Binder design notes: a minibinder against a transglycosylase SLT domain-containing protein

The target is a transglycosylase SLT domain-containing protein, and the chain used here may be one domain of it.

Target sequence: MKWIILWLLIDAGSAQVDYPPQQEVVQAAAIYPWDQVRSLSIAWCESYHSPTAVNSKSDDHGAWQVSRPYWEEIFRGRTWDRRYTAEGSAAMAWHIFSWGEKRFGDGWQLWTCGRYK

Starting design, the first reference: MKTAEELAEELVAAYREDPEVRALSDEEKEEYVRRFIKENNDGRAPDGHSLRSTFIHLVASLDFLGQQ

Predicted structure:
């Protein structure tokens, strides 16, 4: 199942055929019960699946671009130190997504790439 | 104009210092955060952030602080 998701993501990103999704990011996303295609599409739009991505203007970090000003203290001593690993970024994103899904009915609205659907 | 870090730190301080902030219901947290942005950043998002993202993240801060 996971490599079927990988092939669909590669096909959907045809303009990015030379930048296949990072296997570590695909594997990290698979840990959590969110929609795999949606989560990986968000991470692609946010970081191109780069676990080390940093947006210096918004201060967002990692494959799911978790925002330091809001989340560093909350995830300190948990996953924040692992923000530049696929697993650490996915773990934080899952917590944030789950909260947003429960609180507002749409967990992806906390991401820029999740708002315009 | 404040940065996202300054806004987040000030909200955390308000939560820690004020038992009325700690007691807000979900609806009251949303109104509090709207007022907080109006009063502390002239109703504007920090550079690099949207207003909706700023609002949702500050509401998240209040919720997660209450679960720590």

Every structure and every effect on binding described here was computed by a prediction model, so these are reasonable guesses and not measurements.

The first design carried S50T + R52F + S53T. Ser50 sat in a loop of the binder with no steady target contact. Arg52, on helix 4, hydrogen-bonded to the target's Gln109, and Ser53 beside it made only slight contact with the target's Leu110. The design scored far below the reference, which stayed in place. The model could not settle on a reliable placement for the complex. One plausible factor is that phenylalanine cannot replace arginine's hydrogen bond to Gln109, though the three replacements were not separated.

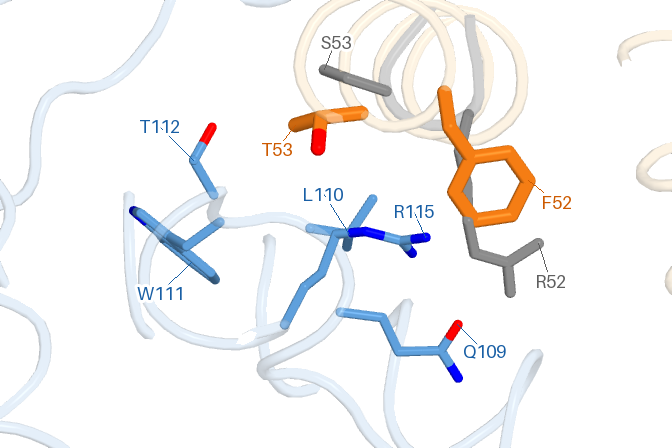
R52F and S53T near the target's Gln109, Leu110, Trp111, Thr112 and Arg115, with the old side chains gray, the new ones orange and the target's residues blue. Throughout, dashed lines are the polar contacts of just the one model drawn; a bond that most other predictions lack is treated as absent in the text.

The next design combined A4V + R16M + R52Q. On the binder's helix 1, Ala4 packed against the target's Pro69 and Arg16 formed a salt bridge with the target's Glu73. Arg52 still held its hydrogen bond to Gln109. The modelled interface deteriorated, and the reference was kept. No dependable contacts could be read from the model. Methionine has no charge to pair with Glu73, which may have contributed.

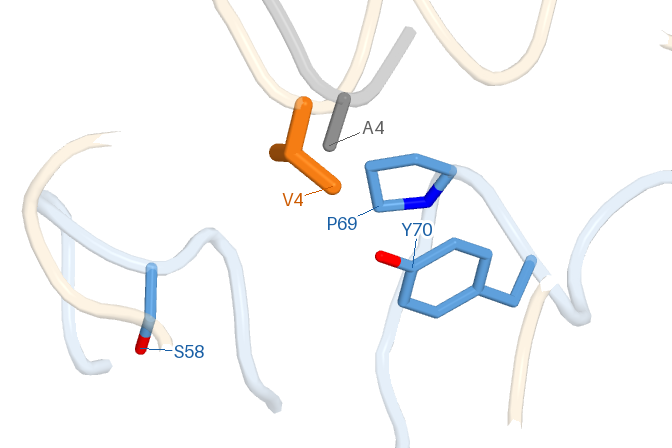
A4V beside the target's Ser58, Pro69 and Tyr70.

V59D + F64I came next, both on the binder's helix 4. Val59 packed on the target's Trp99, while Phe64 lay against the target's Trp71, Ile74 and Trp99. Together the replacements were predicted to destabilize the complex strongly, so the reference did not change. The binding pose was again uncertain. Aspartate puts a charge where valine had met the aromatic face of Trp99, a likely though unproven cause.

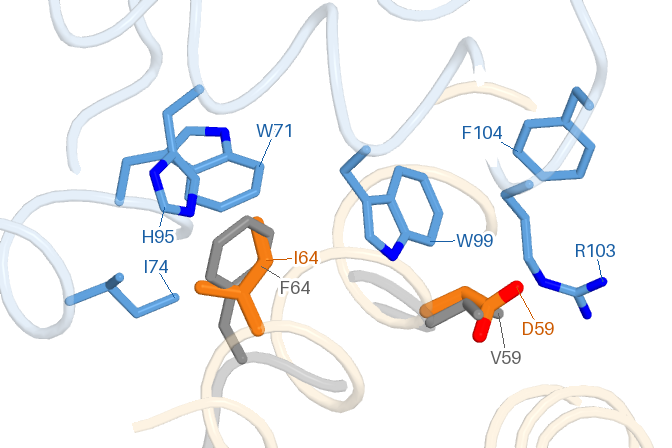
V59D and F64I near the target's Trp71, Ile74, His95, Trp99, Arg103 and Phe104.

Another design made a single replacement at the same helix 4 position, F64N. Phe64 packed on the target's Trp71, Ile74 and Trp99. The predicted effect was positive, and F64N was carried into the new reference. Asn64 still packed on Trp71 and Ile74 and added a hydrogen bond to the target's His95, so a polar side chain probably suits this spot. There were costs: the binder's His49 lost its contacts with the target's Ser58, and the binder's Glu5 now lay near the target's Asp59, which has the same charge.

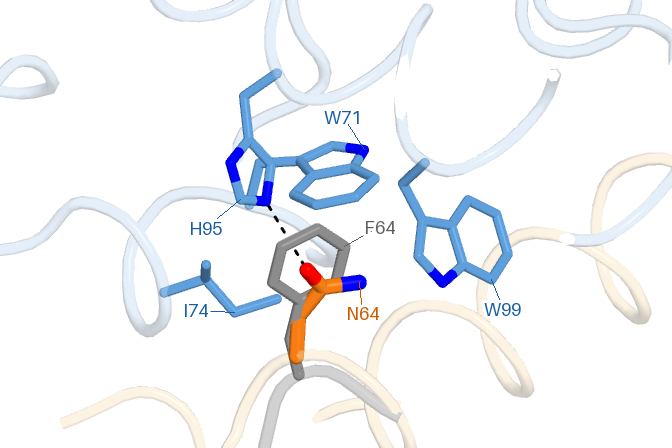
F64N near the target's Trp71, Ile74, His95 and Trp99.

D26P + A60G + L65E followed. Asp26, on the binder's helix 3, packed on the target's Arg103 and hydrogen-bonded to it through its own backbone. On helix 4, Ala60 packed on the target's Trp71 and Trp99, and Leu65 made slight contact with the target's Glu73 and Ile74. This design was expected to reduce affinity sharply, and the reference stood. The model gave no trustworthy arrangement. Glutamate at 65 would bring a negative charge towards Glu73, which may be part of the problem, but the share of each replacement is unknown.

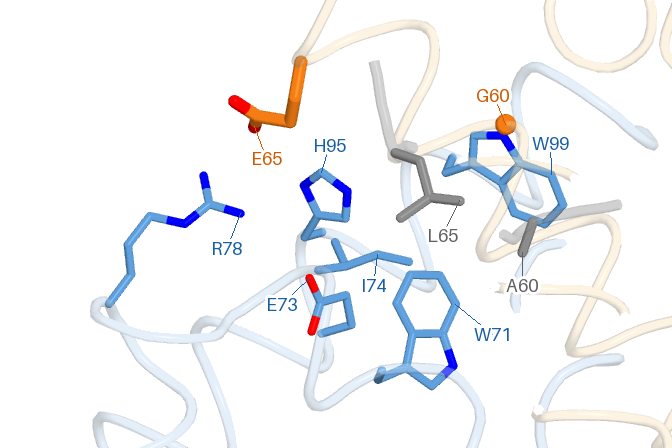
A60G and L65E, laid onto the earlier design's pose, near the target's Trp71, Glu73, Ile74, Arg78, His95 and Trp99.

H57A was tried alone. His57, on the binder's helix 4, packed on the target's Tyr70, Trp71 and Leu110. The design scored far below the reference, which was retained. The complex was no longer placed with confidence. Alanine is too small to cover the same three residues, and since this was the only replacement, the predicted loss belongs to it.

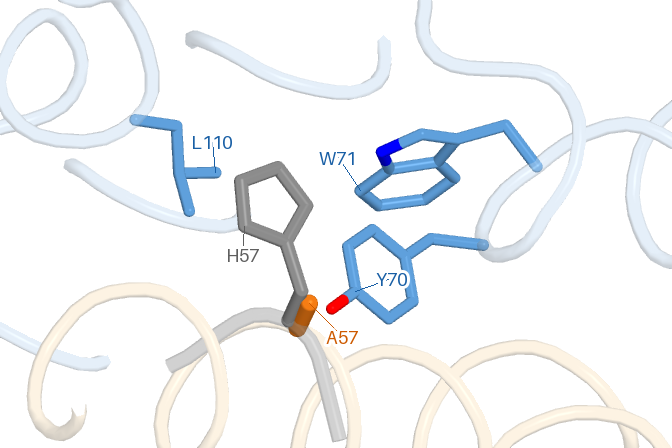
H57A near the target's Tyr70, Trp71 and Leu110.

D63G was also a lone replacement on helix 4. Asp63 hydrogen-bonded to and packed on the target's Trp99, and formed a salt bridge with the target's Arg103. The modelled interface deteriorated severely, leaving the reference unchanged. The prediction offered no firm pose. Glycine has no side chain to provide either the hydrogen bond or the charge, the simplest explanation for the drop.

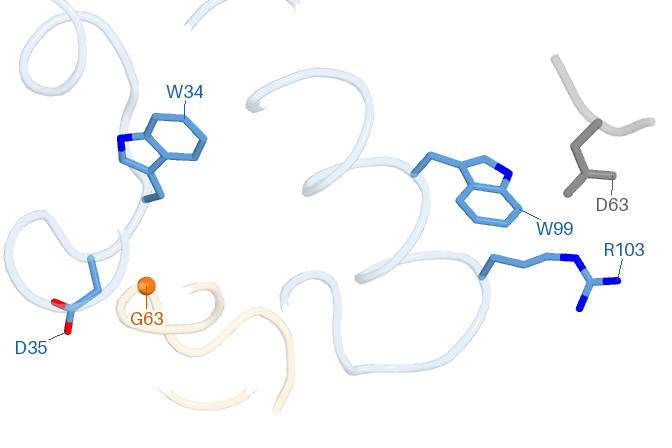
D63G, laid onto the earlier design's pose, near the target's Trp34, Asp35, Trp99 and Arg103.

V12I changed one residue on the binder's helix 1. Val12 had no steady contact with the target. The replacement was predicted to stabilize the complex, and the reference now included it. Ile12 packed on the target's Glu73, perhaps because its side chain is slightly larger. Elsewhere in the binder, Phe55 gained packing on the target's Phe104, Leu65 on Ile74, and Gln68 a hydrogen bond to the backbone of Glu73.

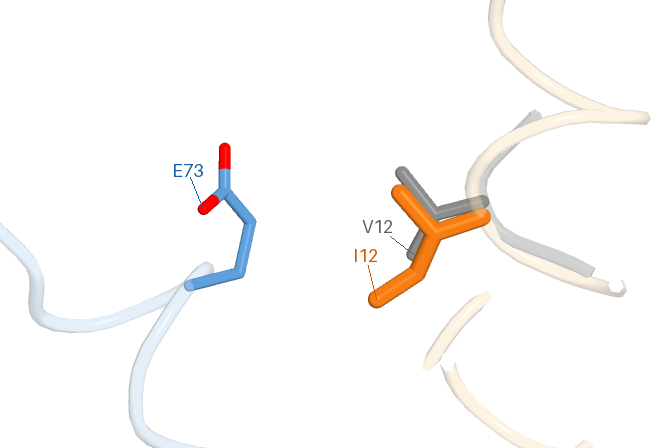
V12I beside the target's Glu73.

The following design joined S53D + I56L on helix 4. Ser53 had no steady target contact, while Ile56 packed on the target's Trp99, Phe104, Gln109 and Leu110. The design scored above the reference and took its place. Asp53 hydrogen-bonded to the target's Thr112 and formed a salt bridge with its Arg115, a sensible pairing of opposite charges. Leu56 kept only Phe104 and Gln109. His49 of the binder regained its contacts with Ser58 and hydrogen-bonded to the target's Tyr70, while Phe55 and Val59 lost packing on Phe104 and Gln68 lost its hydrogen bond. The two replacements cannot be credited separately.

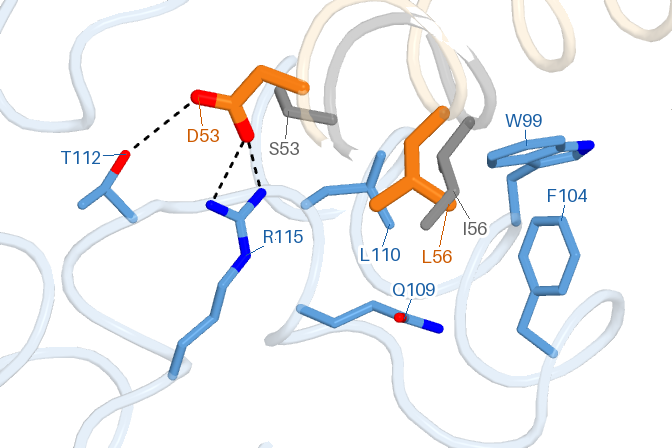
S53D and I56L near the target's Trp99, Phe104, Gln109, Leu110, Thr112 and Arg115.

R52L + L56F + N64F spanned helix 4. Arg52 hydrogen-bonded to Gln109 and packed on Arg115, but the two arginines also placed like charges close together. Leu56 packed on Phe104 and Gln109. Asn64 packed on Trp71, Ile74 and Trp99 and hydrogen-bonded to His95. The predicted effect was strongly negative, and the reference was not replaced. No clear pose emerged. Phenylalanine at 64 cannot keep the hydrogen bond to His95, which may have mattered, though the blame cannot be divided.

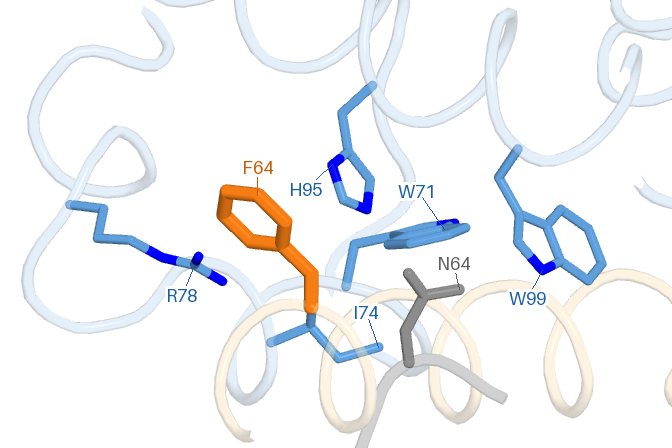
N64F, laid onto the earlier design's pose, near the target's Trp71, Ile74, Arg78, His95 and Trp99.

P46M + D47R + V59M came next. In a binder loop, Pro46 made faint contact with the target's Tyr70 and Asp47 with its Lys57. Val59 packed on Trp99. The design was expected to reduce affinity by a wide margin, so the reference remained. The predicted placement was unreliable. Arginine at 47 would set a positive charge near Lys57, a possible contributor among three.

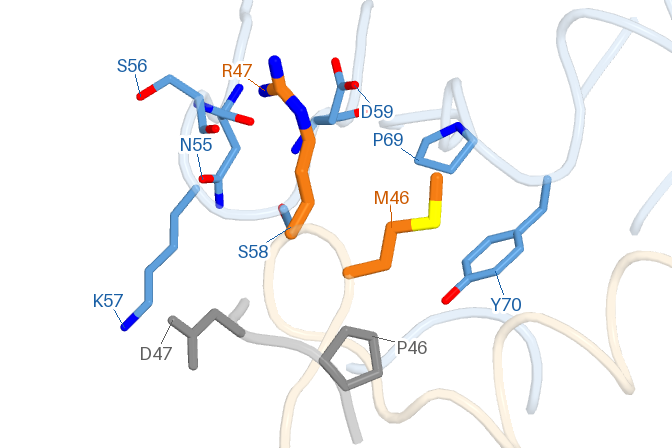
P46M and D47R, laid onto the earlier design's pose, near the target's Asn55, Ser56, Lys57, Ser58, Asp59, Pro69 and Tyr70.

E30K + Q68R altered two separate places. Glu30, on the binder's helix 3, packed on the target's Arg103 and formed a salt bridge with it. Gln68, at the end of the binder, lightly met the target's Ile74 and Arg78. The pair was predicted to destabilize the complex greatly, and the reference held. The model could not fix the binding pose. Lysine at 30 would replace an attraction to Arg103 with a repulsion, a likely reason.

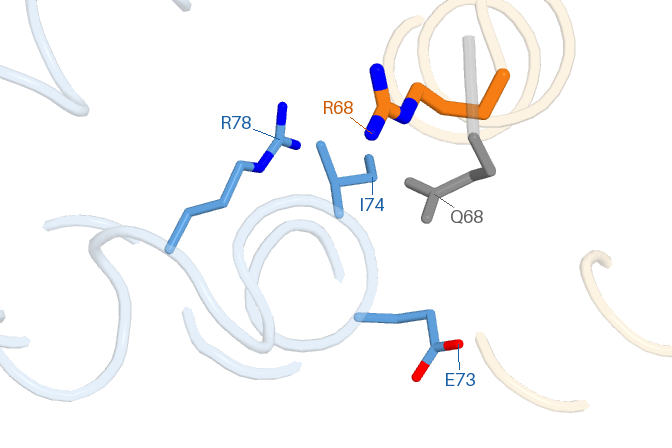
Q68R, laid onto the earlier design's pose, near the target's Glu73, Ile74 and Arg78.

D47P + R52E + S61L was the next combination. Asp47 only grazed Lys57. Arg52 hydrogen-bonded to Gln109 and packed on Arg115 despite the like charges. Ser61, on helix 4, made minor contact with Tyr70 and Ile74. The modelled interface improved, and all three replacements entered the reference. Pro47 touched Lys57 as lightly as before, Glu52 formed a salt bridge with Arg115, and Leu61 packed on Ile74. Ala4 also gained packing on Tyr70, while Arg16 lost packing on Glu73 and Asp63 lost its salt bridge with Arg103. The reversed charge at 52 offers a reasonable explanation, but the three were not tested apart.

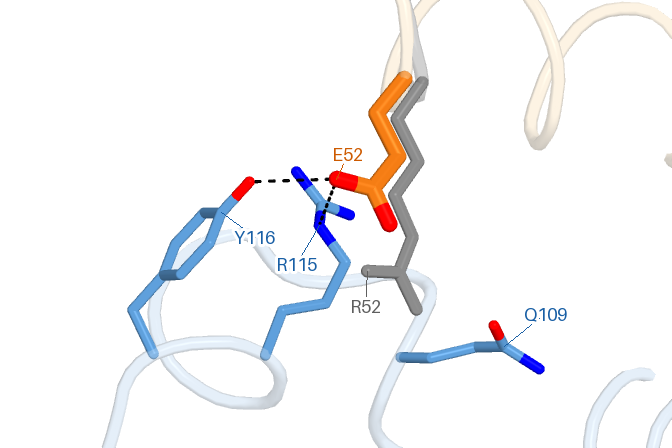
R52E near the target's Gln109, Arg115 and Tyr116.

E5K + A8I + E27N followed. On helix 1, Glu5 formed a salt bridge with the target's Arg68 and Ala8 packed on its Pro69. Glu27, on helix 3, barely reached Arg103. The design scored far below the reference, which carried on. Its pose was not resolved with confidence. Lysine at 5 would face Arg68 with a like charge, which probably did not help.

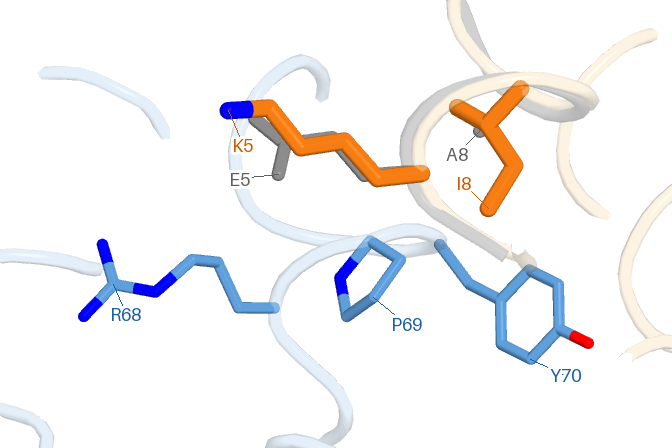
E5K and A8I near the target's Arg68, Pro69 and Tyr70.

A8Y tested the helix 1 position alone. Ala8 packed on Pro69. A large loss of affinity was predicted, and the reference was kept. The model found no convincing placement. Tyrosine is far bulkier than alanine, so lack of room is a fair inference.

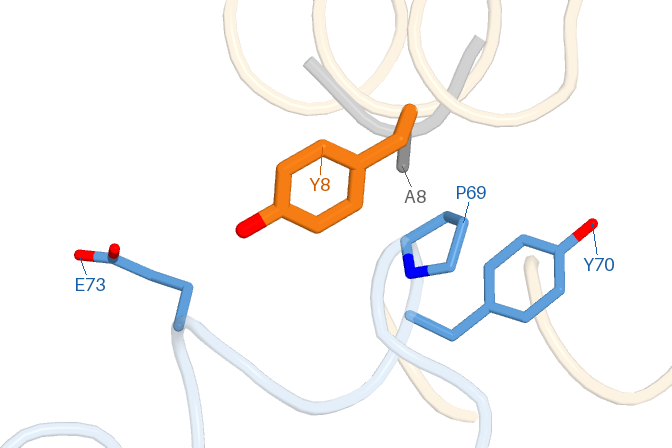
A8Y near the target's Pro69, Tyr70 and Glu73.

A8L + D53K paired that position with one on helix 4. Ala8 packed on Pro69, and Asp53 held its hydrogen bond to Thr112 and salt bridge with Arg115. The predicted effect was heavily negative, and the reference stayed. The complex had no dependable pose. Lysine at 53 would oppose Arg115 with a like charge, but leucine at 8 may share the blame.

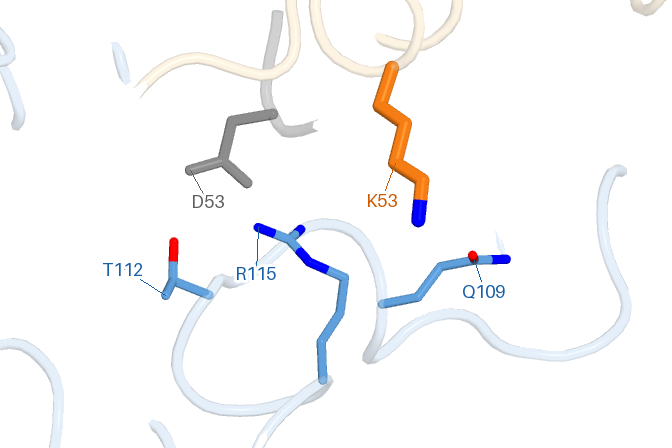
D53K, laid onto the earlier design's pose, near the target's Gln109, Thr112 and Arg115.

E30F + V59Y + Q68Y changed three positions. Glu30 packed on Arg103 and Phe104 and formed a salt bridge with Arg103. Val59 packed on Trp99, and Gln68 hydrogen-bonded to the backbone of Glu73. The modelled interface deteriorated, though a pose could be read, and the reference was unchanged. Tyr59 packed on both Trp99 and Phe104, but Phe30 and Tyr68 had no steady target contact. Asp63 regained its salt bridge with Arg103, while Ala8, Asp26 and His57 each lost a contact. Losing the charge at 30 probably outweighed the gains.

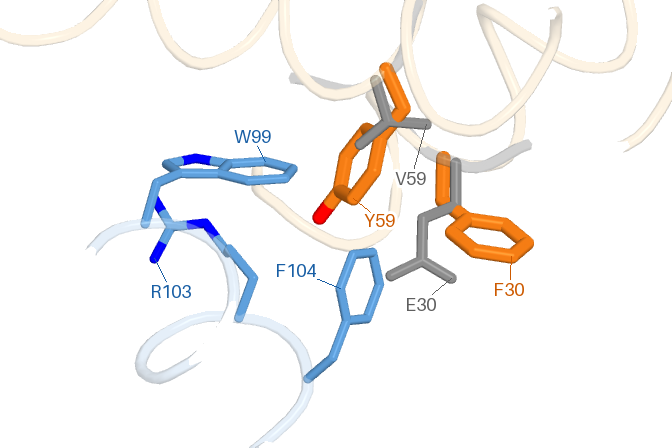
E30F and V59Y near the target's Trp99, Arg103 and Phe104.

The best design overall was the one that introduced D47P + R52E + S61L on top of F64N, V12I and S53D + I56L. It was predicted to be far better than the starting design.

Final design: MKTAEELAEELIAAYREDPEVRALSDEEKEEYVRRFIKENNDGRAPPGHSLEDTFLHLVALLDNLGQQ

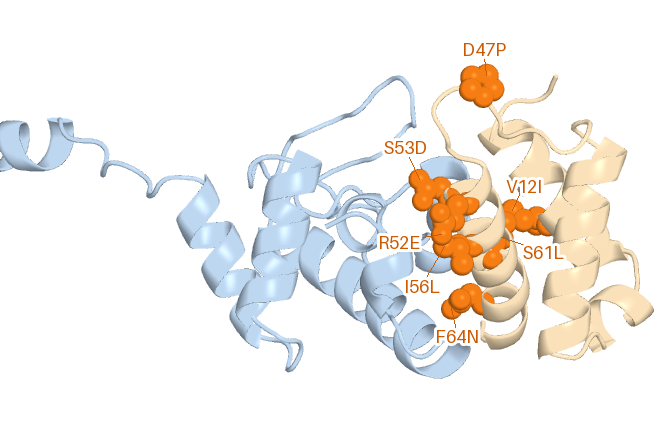
The whole final complex, with the target pale blue, the binder pale orange and the side chains that differ from the start as orange spheres.

The predictions favor a binder that answers this target's positive charges with acids. Glu5 pairs with Arg68, Asp26 and Glu30 with Arg103, and Glu52 and Asp53 with Arg115, while Arg16 pairs with the target's Glu73. Designs that reversed the charge at 5, 30 or 53 all fell far behind, although each carried other replacements too.

The center of the interface is helix 4. His57, against Tyr70, Trp71 and Leu110, and Asp63, against Trp99, have the clearest support, because cutting either back on its own was predicted to be very costly. Position 64 favors asparagine, which reaches His95 while still packing on Trp71 and Ile74. Nonpolar side chains of moderate size are favored at 56, 59 and 61, though the evidence there comes from combined replacements. Every change tried at Val59 sat in a losing design, so it is safest left alone.

On helix 1, isoleucine at 12 is favored on its own evidence. Position 8 should stay small: tyrosine alone was predicted to do great harm, and the designs with isoleucine or leucine there did no better. Above all, the predictions advise against like charges near Arg68, Arg103 and Arg115, bulk at position 8, and the loss of the side chains at 57 and 63.